Designing a nanobody against a DUF5678 domain-containing protein

The target was a DUF5678 domain-containing protein from Acidobacteriota: MQTNLEQVTKIIRTLPLEDFNKVREVLDEEEQECKRIETDKKIGLEQRIEKFKKAEKWLSKNREKYMNQWVCLEGARLVAHGTDALEVHRKAKEAGIEIPFMEHIIDESLPFGGW

The starting nanobody, numbered sequentially along its chain, was: EVQLVESGGGLVQPGGSLTLSCAASGSTYAFDKMAWYRQAPGKKRELVAGITLAGTIKYMDSVKGRFTISRDNAKNSVYLQMNSLRAEDTAVYYCAALSLAGGRDDYWGQGTLVTVSS

Here is the predicted structure of the unmutated complex.
Amino acid sequence: MQTNLEQVTKIIRTLPLEDFNKVREVLDEEEQECKRIETDKKIGLEQRIEKFKKAEKWLSKNREKYMNQWVCLEGARLVAHGTDALEVHRKAKEAGIEIPFMEHIIDESLPFGGW
Amino acid sequence: EVQLVESGGGLVQPGGSLTLSCAASGSTYAFDKMAWYRQAPGKKRELVAGITLAGTIKYMDSVKGRFTISRDNAKNSVYLQMNSLRAEDTAVYYCAALSLAGGRDDYWGQGTLVTVSS
Repeated sequence: MQTNLEQVTKIIRTLPLEDFNKVREVLDEEEQECKRIETDKKIGLEQRIEKFKKAEKWLSKNREKYMNQWVCLEGARLVAHGTDALEVHRKAKEAGIEIPFMEHIIDESLPFGGW
Repeated sequence: EVQLVESGGGLVQPGGSLTLSCAASGSTYAFDKMAWYRQAPGKKRELVAGITLAGTIKYMDSVKGRFTISRDNAKNSVYLQMNSLRAEDTAVYYCAALSLAGGRDDYWGQGTLVTVSS
């Protein structure tokens, strides 16, 4: 079975001279699109990390108030909370949060609490 | 679909070292939390170490100072460097990952066996 690169190479070697610039243009367009997608992934990851840091900071300040509850956060904003994880998750989805930050707030003095 | 694959397990003498690796594949770019658990024969599975997307780390008491967890968010990978291994560290080690949506350990690997024996 030939690799994709081997197959594409064979096709390129059969091209008439007049088509070489057209193929080059297609390759350049595809390369630019791939680079754009990779840049968007990097930006998305950075934004997720920053939001996650804000949520962790909120938790450090609010653990006692919401002890034994589930919380759903969007950065430092409390979206929903309660004792039923499924209900809290459902409320987060209804609020349009695609990937909610969910945490069960328990006593961290217990062995490896919070995980 | 997300799949977690562990590697790096094996047989090692007491005092030795091993590095466990776990690679995630699928559409997920990075997880909220990644962790290593272990289960020895006849015992309950226990959390060994965890690391969050922001780099916050927790260890079980018996491994503090000997094990180091790390992650590479771009590769969707988590690692466990295990030093000064003891017979009681013998177990099957499992990689686990949580998505933001779950807030819990949602995905598990198949496990890699670590045996510490003379």

All structures and binding outcomes here were predicted by computer, not measured.

The first step mutated binder Asp105 to Thr in the CDR3 loop, and predicted affinity rose. Neither side chain held a lasting contact, so the benefit was probably indirect. The binder repositioned, trading hydrogen bonds to target Gly113 and Gly114 for one from its Tyr37 to the backbone of target Phe112, while its Lys33 settled against target Phe52 and Phe112. This design became the baseline, the best so far and the starting point for further mutation.

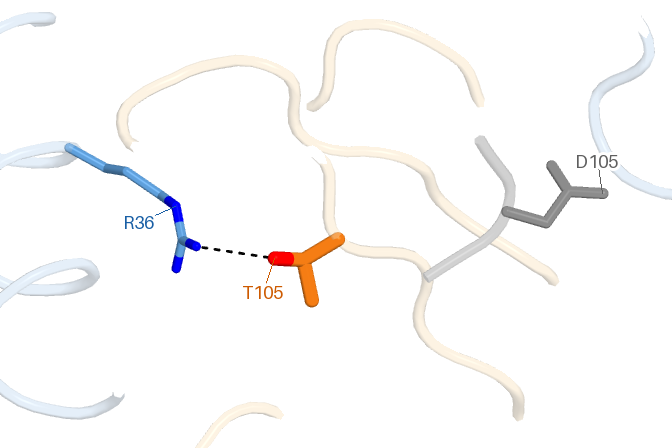
Asp105 to Thr near target Arg36, with the old binder laid onto the new pose, the old side chain gray, the new one orange and target residues blue. The close-ups each come from a single predicted structure, whose polar contacts are dashed; a bond that most other predictions lack is treated as absent in the text.

Changing Ala96 to Met in the binder's CDR3 left predicted affinity about level. Alanine had rested against target Phe112, whereas methionine only grazed Trp115. New contacts with target Glu33 and Arg36 may have offset losses that included a salt bridge to target Glu108. The mutation was not kept.

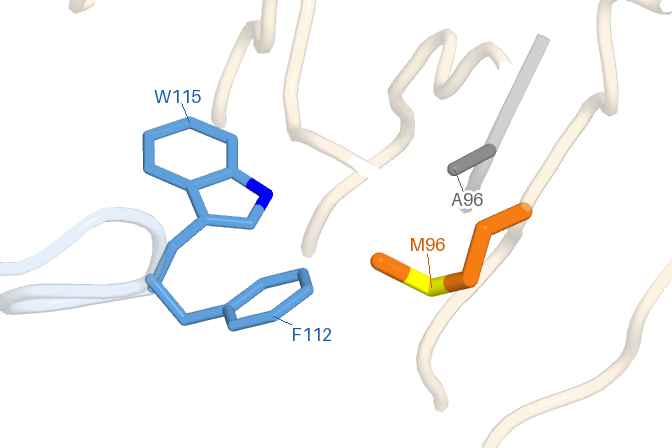
Ala96 to Met, with target Phe112 and Trp115.

Binder Leu53 to Asp, in CDR2, was strongly disfavored by the calculation. Leucine had lain against Leu45, Arg48, Ile49 and Phe52 on a target helix, and with aspartate the binder could not be placed reliably. This largely hydrophobic patch probably could not repay the cost of stripping water from a charged group.

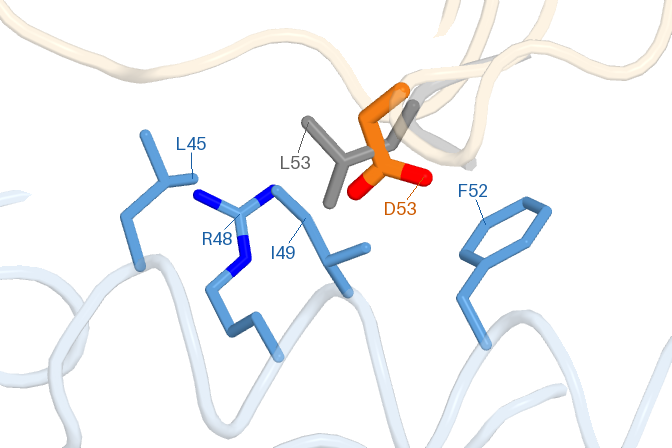
Leu53 to Asp laid onto the earlier pose, with target Leu45, Arg48, Ile49 and Phe52.

The next step combined Tyr29 to Ser in the binder's CDR1 with Leu98 to Phe and Leu100 to Ile in CDR3, and predicted affinity fell. In a shifted pose, Ser29 hydrogen-bonded to target Arg36 and Asp40, replacing the tyrosine's hold on Arg48. Ile100 kept target Phe101 and added Phe52, but Phe98 lost the leucine's contact with target Phe112. No single mutation could be blamed, and none was kept.

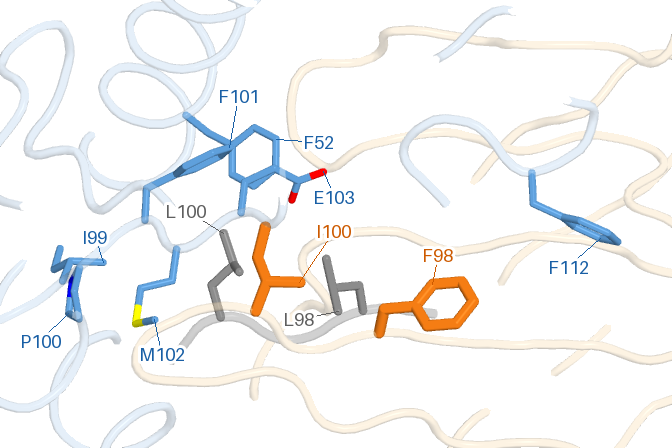
Leu100 to Ile and Leu98 to Phe, with target residues including Phe52, Phe101 and Phe112.

Binder Leu98 to Glu, made alone, was predicted to destabilize the complex severely. Leucine had packed against target Phe112, and the variant had no dependable binding pose. A carboxylate was probably a poor partner for that aromatic ring, and leucine stayed.

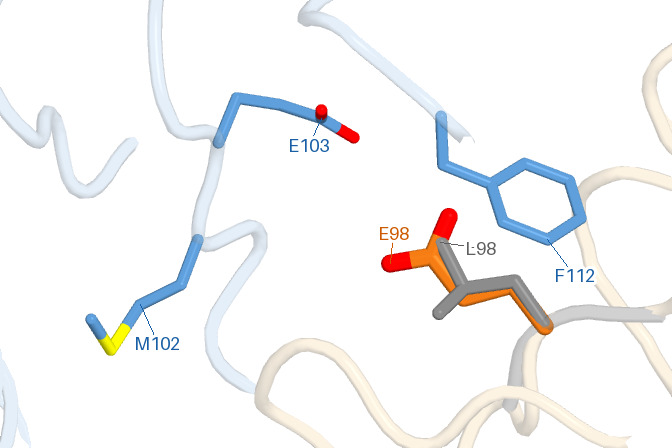
Leu98 to Glu laid onto the earlier pose, with target Met102, Glu103 and Phe112.

Together, binder Ala96 to Ile and Gly102 to Ser were expected neither to help nor to hurt. Ile96 lost target Phe112, and Ser102 merely brushed target His89 and Met102. As the pose moved, binder Leu100 gained a backbone hydrogen bond with target Met102, while binder Lys33 left target Phe52 and Phe112. The changes apparently balanced, and the baseline stood.

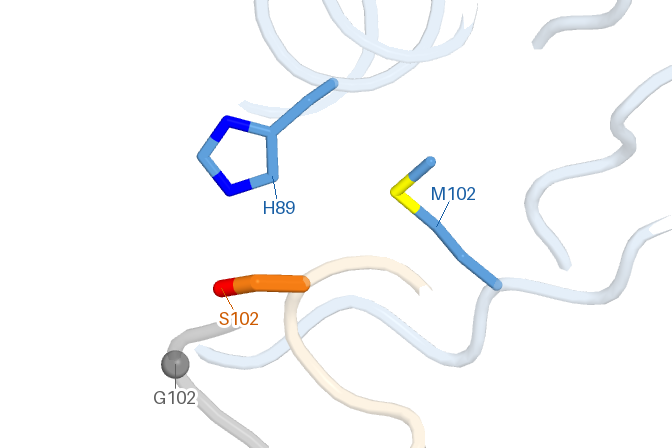
Gly102 to Ser near target His89 and Met102, with the old binder laid onto the new pose.

Binder Ile57 to Thr in CDR2, with Gly102 to Asp and Asp106 to Glu in CDR3, was favored by the calculation. The contacts did not explain why: positions 57 and 102 had no persistent partner before or after, and position 106 lay against target Phe112 with either acid. All three mutations entered the baseline.

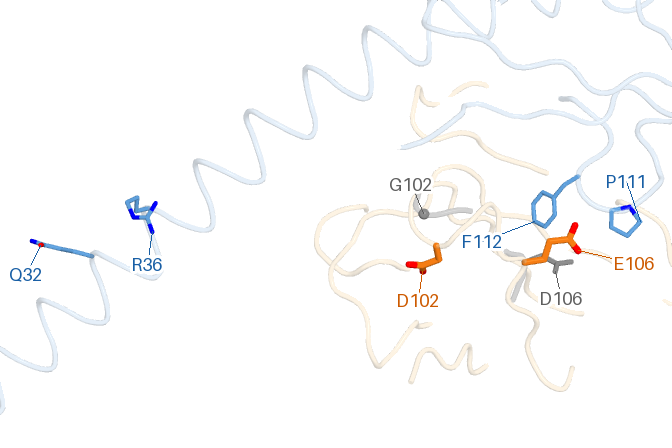
Asp106 to Glu and Gly102 to Asp, with target Gln32, Arg36, Pro111 and Phe112.

Pairing Ala35 to Phe in the binder's CDR1 with the reversal Glu106 to Asp was expected to hurt. Phe35 still touched target Trp115, but Asp106 had no steady contact, and binder Lys33 and Tyr37 also let go of target Phe112. Since aspartate had reached Phe112 in an earlier baseline, crowding by the new ring was a plausible cause, though it was not tested alone. Both mutations were dropped.

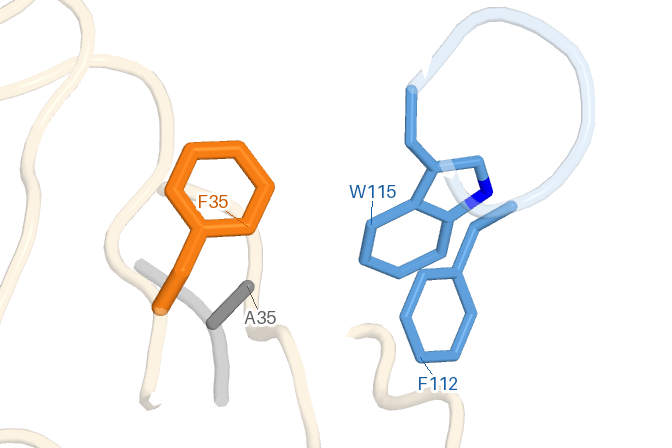
Ala35 to Phe, with target Phe112 and Trp115.

With binder Thr52 to Val in CDR2, plus Leu98 to Phe and Leu100 to Tyr, predicted affinity fell. Valine resembles threonine in shape but lacks the hydroxyl, and it kept the packing against target Phe52 and Trp115 while losing the hydrogen bond to Glu56. In the altered pose, Phe98 again lost target Phe112, and Tyr100 left target Phe101 for Trp70, His89 and Met102. Any of these changes could have contributed, and the baseline was retained.

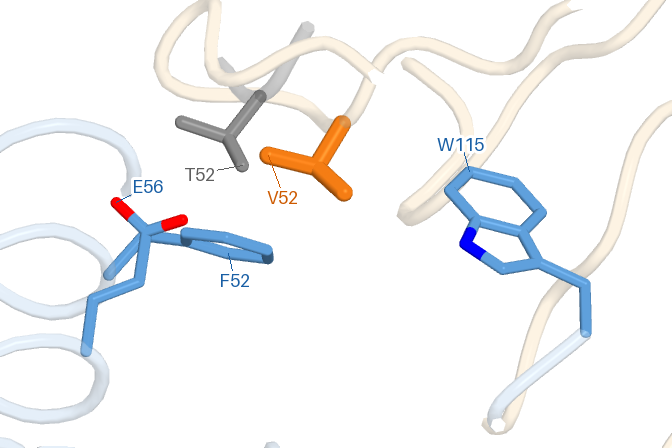
Thr52 to Val, with target Phe52, Glu56 and Trp115.

Binder Thr52 to Arg, on its own, made predicted affinity fall steeply. Arginine gave up target Phe52 and Glu56, reaching instead to Phe101, the Met102 backbone and a salt bridge with Glu103. The binder moved, and its Asp32 lost the salt bridge to target Arg48. The long side chain seemed to find new partners at the expense of the surrounding fit, and threonine stayed.

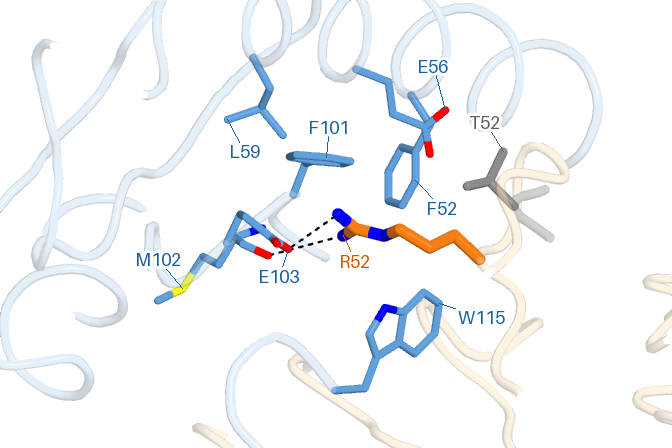
Thr52 to Arg, with target residues including Phe52, Glu56, Phe101, Glu103 and Trp115.

Binder Ala30 to Leu in CDR1, with Ala96 to Pro and Ala97 to Met in CDR3, was heavily disfavored by the calculation. Leu30 leaned on target Leu45 and Arg48 but lost the backbone hydrogen bond to Arg48, and neither Pro96 nor Met97 maintained contact with target Phe112. Proline, which lacks a backbone NH, may also have disturbed the base of the loop. The set was discarded.

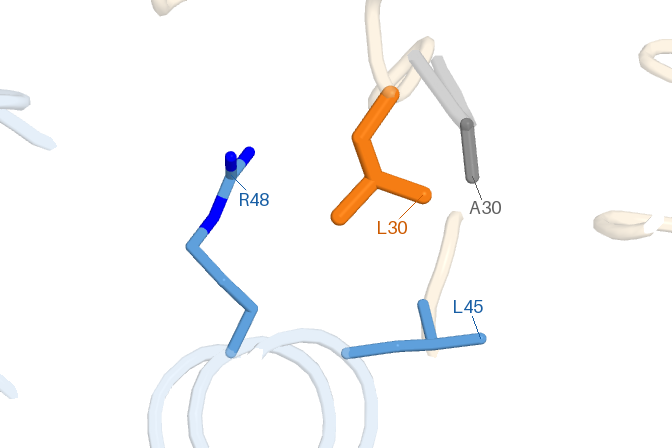
Ala30 to Leu, with target Leu45 and Arg48.

Binder Ala54 to Thr in CDR2, with the reversal Asp102 to Gly, was predicted to stabilize the complex. Alanine had touched only target Lys53. Threonine, offering both a methyl and a hydroxyl, also met target Ile49 and Phe52 and hydrogen-bonded to Glu56. Gly102 formed a backbone hydrogen bond with target Pro100, and binder Glu1, Val2 and Ser27 engaged the target helix bearing Glu30 and Glu33. Both sites gained contacts, so credit could not be assigned to either alone. The pair joined the baseline.

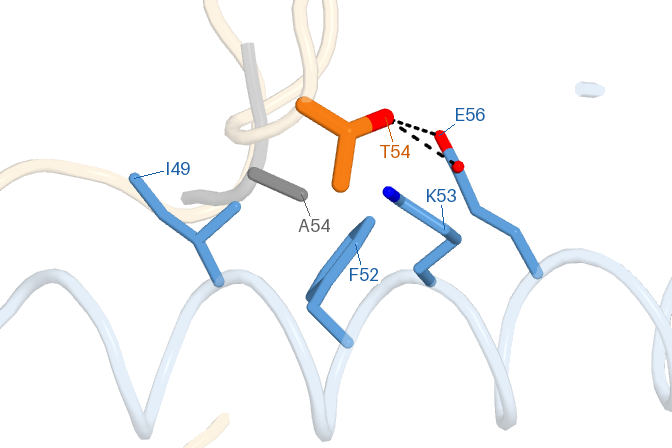
Ala54 to Thr, with target Ile49, Phe52, Lys53 and Glu56.

Binder Tyr29 to Phe with Ala97 to Leu was expected to hurt badly. Tyrosine had lain against target Arg36, Asp40 and Arg48 and hydrogen-bonded to Arg48, whereas neither new residue held a contact. The pose shifted, and the binder's N-terminus left target Glu30 and Glu33. The hydroxyl may have anchored the ring, although added bulk at position 97 could also have been responsible. Neither mutation was kept.

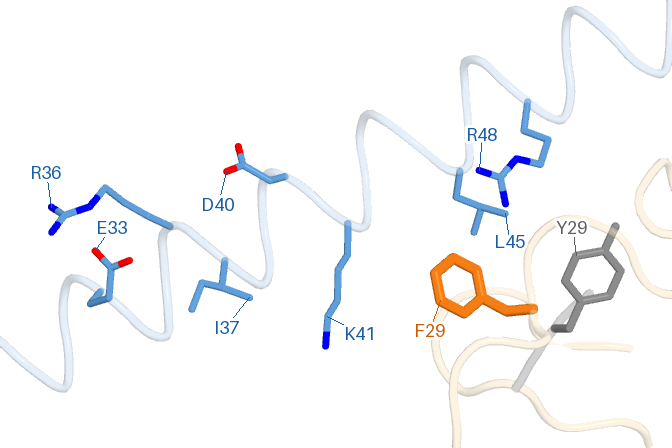
Tyr29 to Phe, with target residues including Glu33, Arg36, Asp40 and Arg48.

Combining binder Ala30 to Thr, Thr54 to Phe and Lys58 to Ile sent predicted affinity sharply down. Thr30 kept the backbone bond to target Arg48, and Ile58 still met target Trp115. However, Phe54 lost target Ile49, and binder positions 52 and 54 both lost their hydrogen bonds to target Glu56. Depriving that carboxylate of hydroxyl partners may have outweighed new salt bridges elsewhere. The baseline was unchanged.

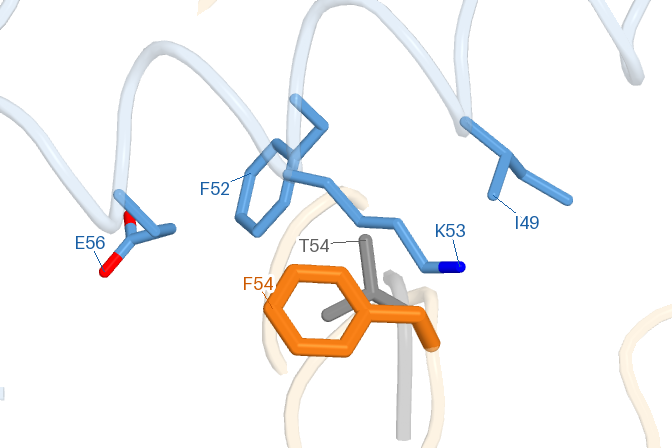
Thr54 to Phe, with target Ile49, Phe52, Lys53 and Glu56.

Binder Leu53 to Asp, Lys58 to Val and Leu100 to Ile were together predicted to destabilize the complex greatly. No trustworthy pose emerged, so new contacts could not be read. Aspartate at position 53 had done the same alone and probably sufficed here, leaving little to be learned about its companions. All were set aside.

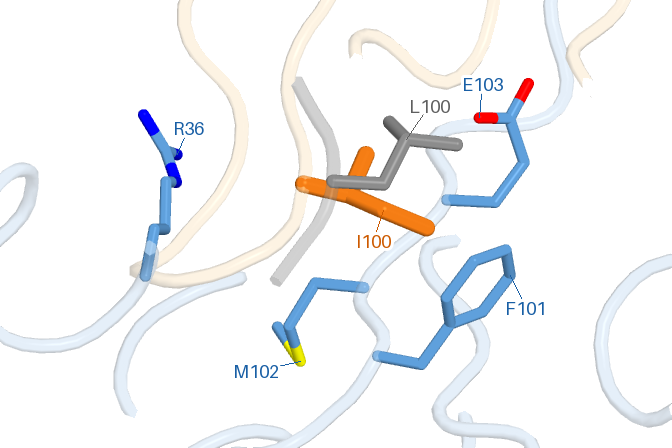
Leu100 to Ile laid onto the earlier pose, with target Arg36, Phe101, Met102 and Glu103.

Binder Ala30 to Tyr was disfavored by the calculation. Tyrosine preserved the backbone bond to target Arg48 and added packing against Leu45, but binder Glu1, Val2 and Ser27 lost interactions with target Glu30 and Glu33. Leucine, threonine and tyrosine at position 30 had now all reached Leu45 in disfavored designs, suggesting that bulk here carried a cost elsewhere, though only tyrosine was tested alone. Alanine stayed.

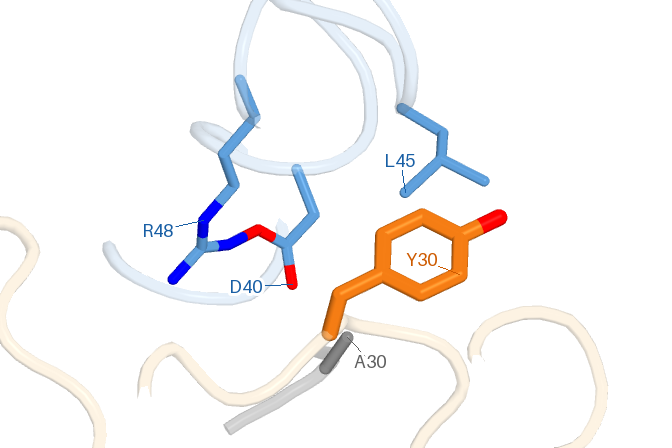
Ala30 to Tyr, with target Asp40, Leu45 and Arg48.

The best design overall carried Ala54 to Thr, Ile57 to Thr, Asp105 to Thr and Asp106 to Glu, and its predicted affinity was far above that of the start.

Its sequence was: EVQLVESGGGLVQPGGSLTLSCAASGSTYAFDKMAWYRQAPGKKRELVAGITLTGTTKYMDSVKGRFTISRDNAKNSVYLQMNSLRAEDTAVYYCAALSLAGGRTEYWGQGTLVTVSS

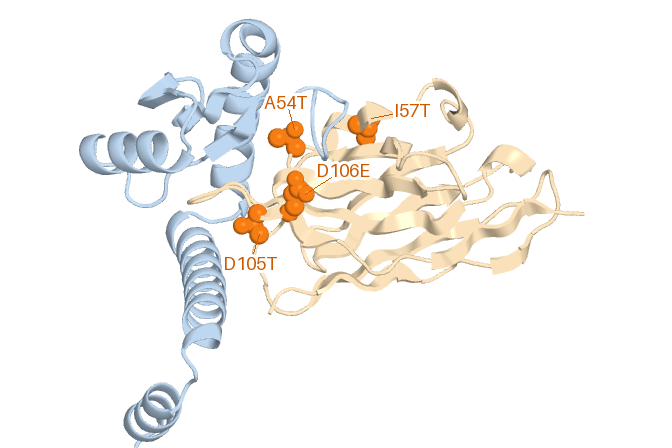
The whole final complex, with the target pale blue, the binder pale orange and side chains that differ from the start as orange spheres.

The predictions favored a binder that matched both the greasy and the charged parts of the target helix from Leu45 to Glu56. Binder position 53 suited a hydrophobic leucine, while threonines at 52, 54 and 56 supplied compact hydrogen-bonding partners for target Glu56. Target Arg48 was held by the binder's Tyr29, acidic Asp32 and the backbone of a small Ala30.

On the target's loops, the predictions favored covering Phe112 and Trp115 with binder Ala35, Leu98 and Lys33, the last also pairing with target Glu103. Binder Leu100 and Gly102 added backbone hydrogen bonds to target Met102 and Pro100, and threonine was preferred to aspartate at binder position 105. The calculation argued most clearly against acids at binder positions 53 and 98, arginine at 52 and tyrosine at 30. Less certainly, because the mutations came in groups, it disfavored removing hydroxyls at 29, 52 or 54 and adding bulk at 35, 97 or 98.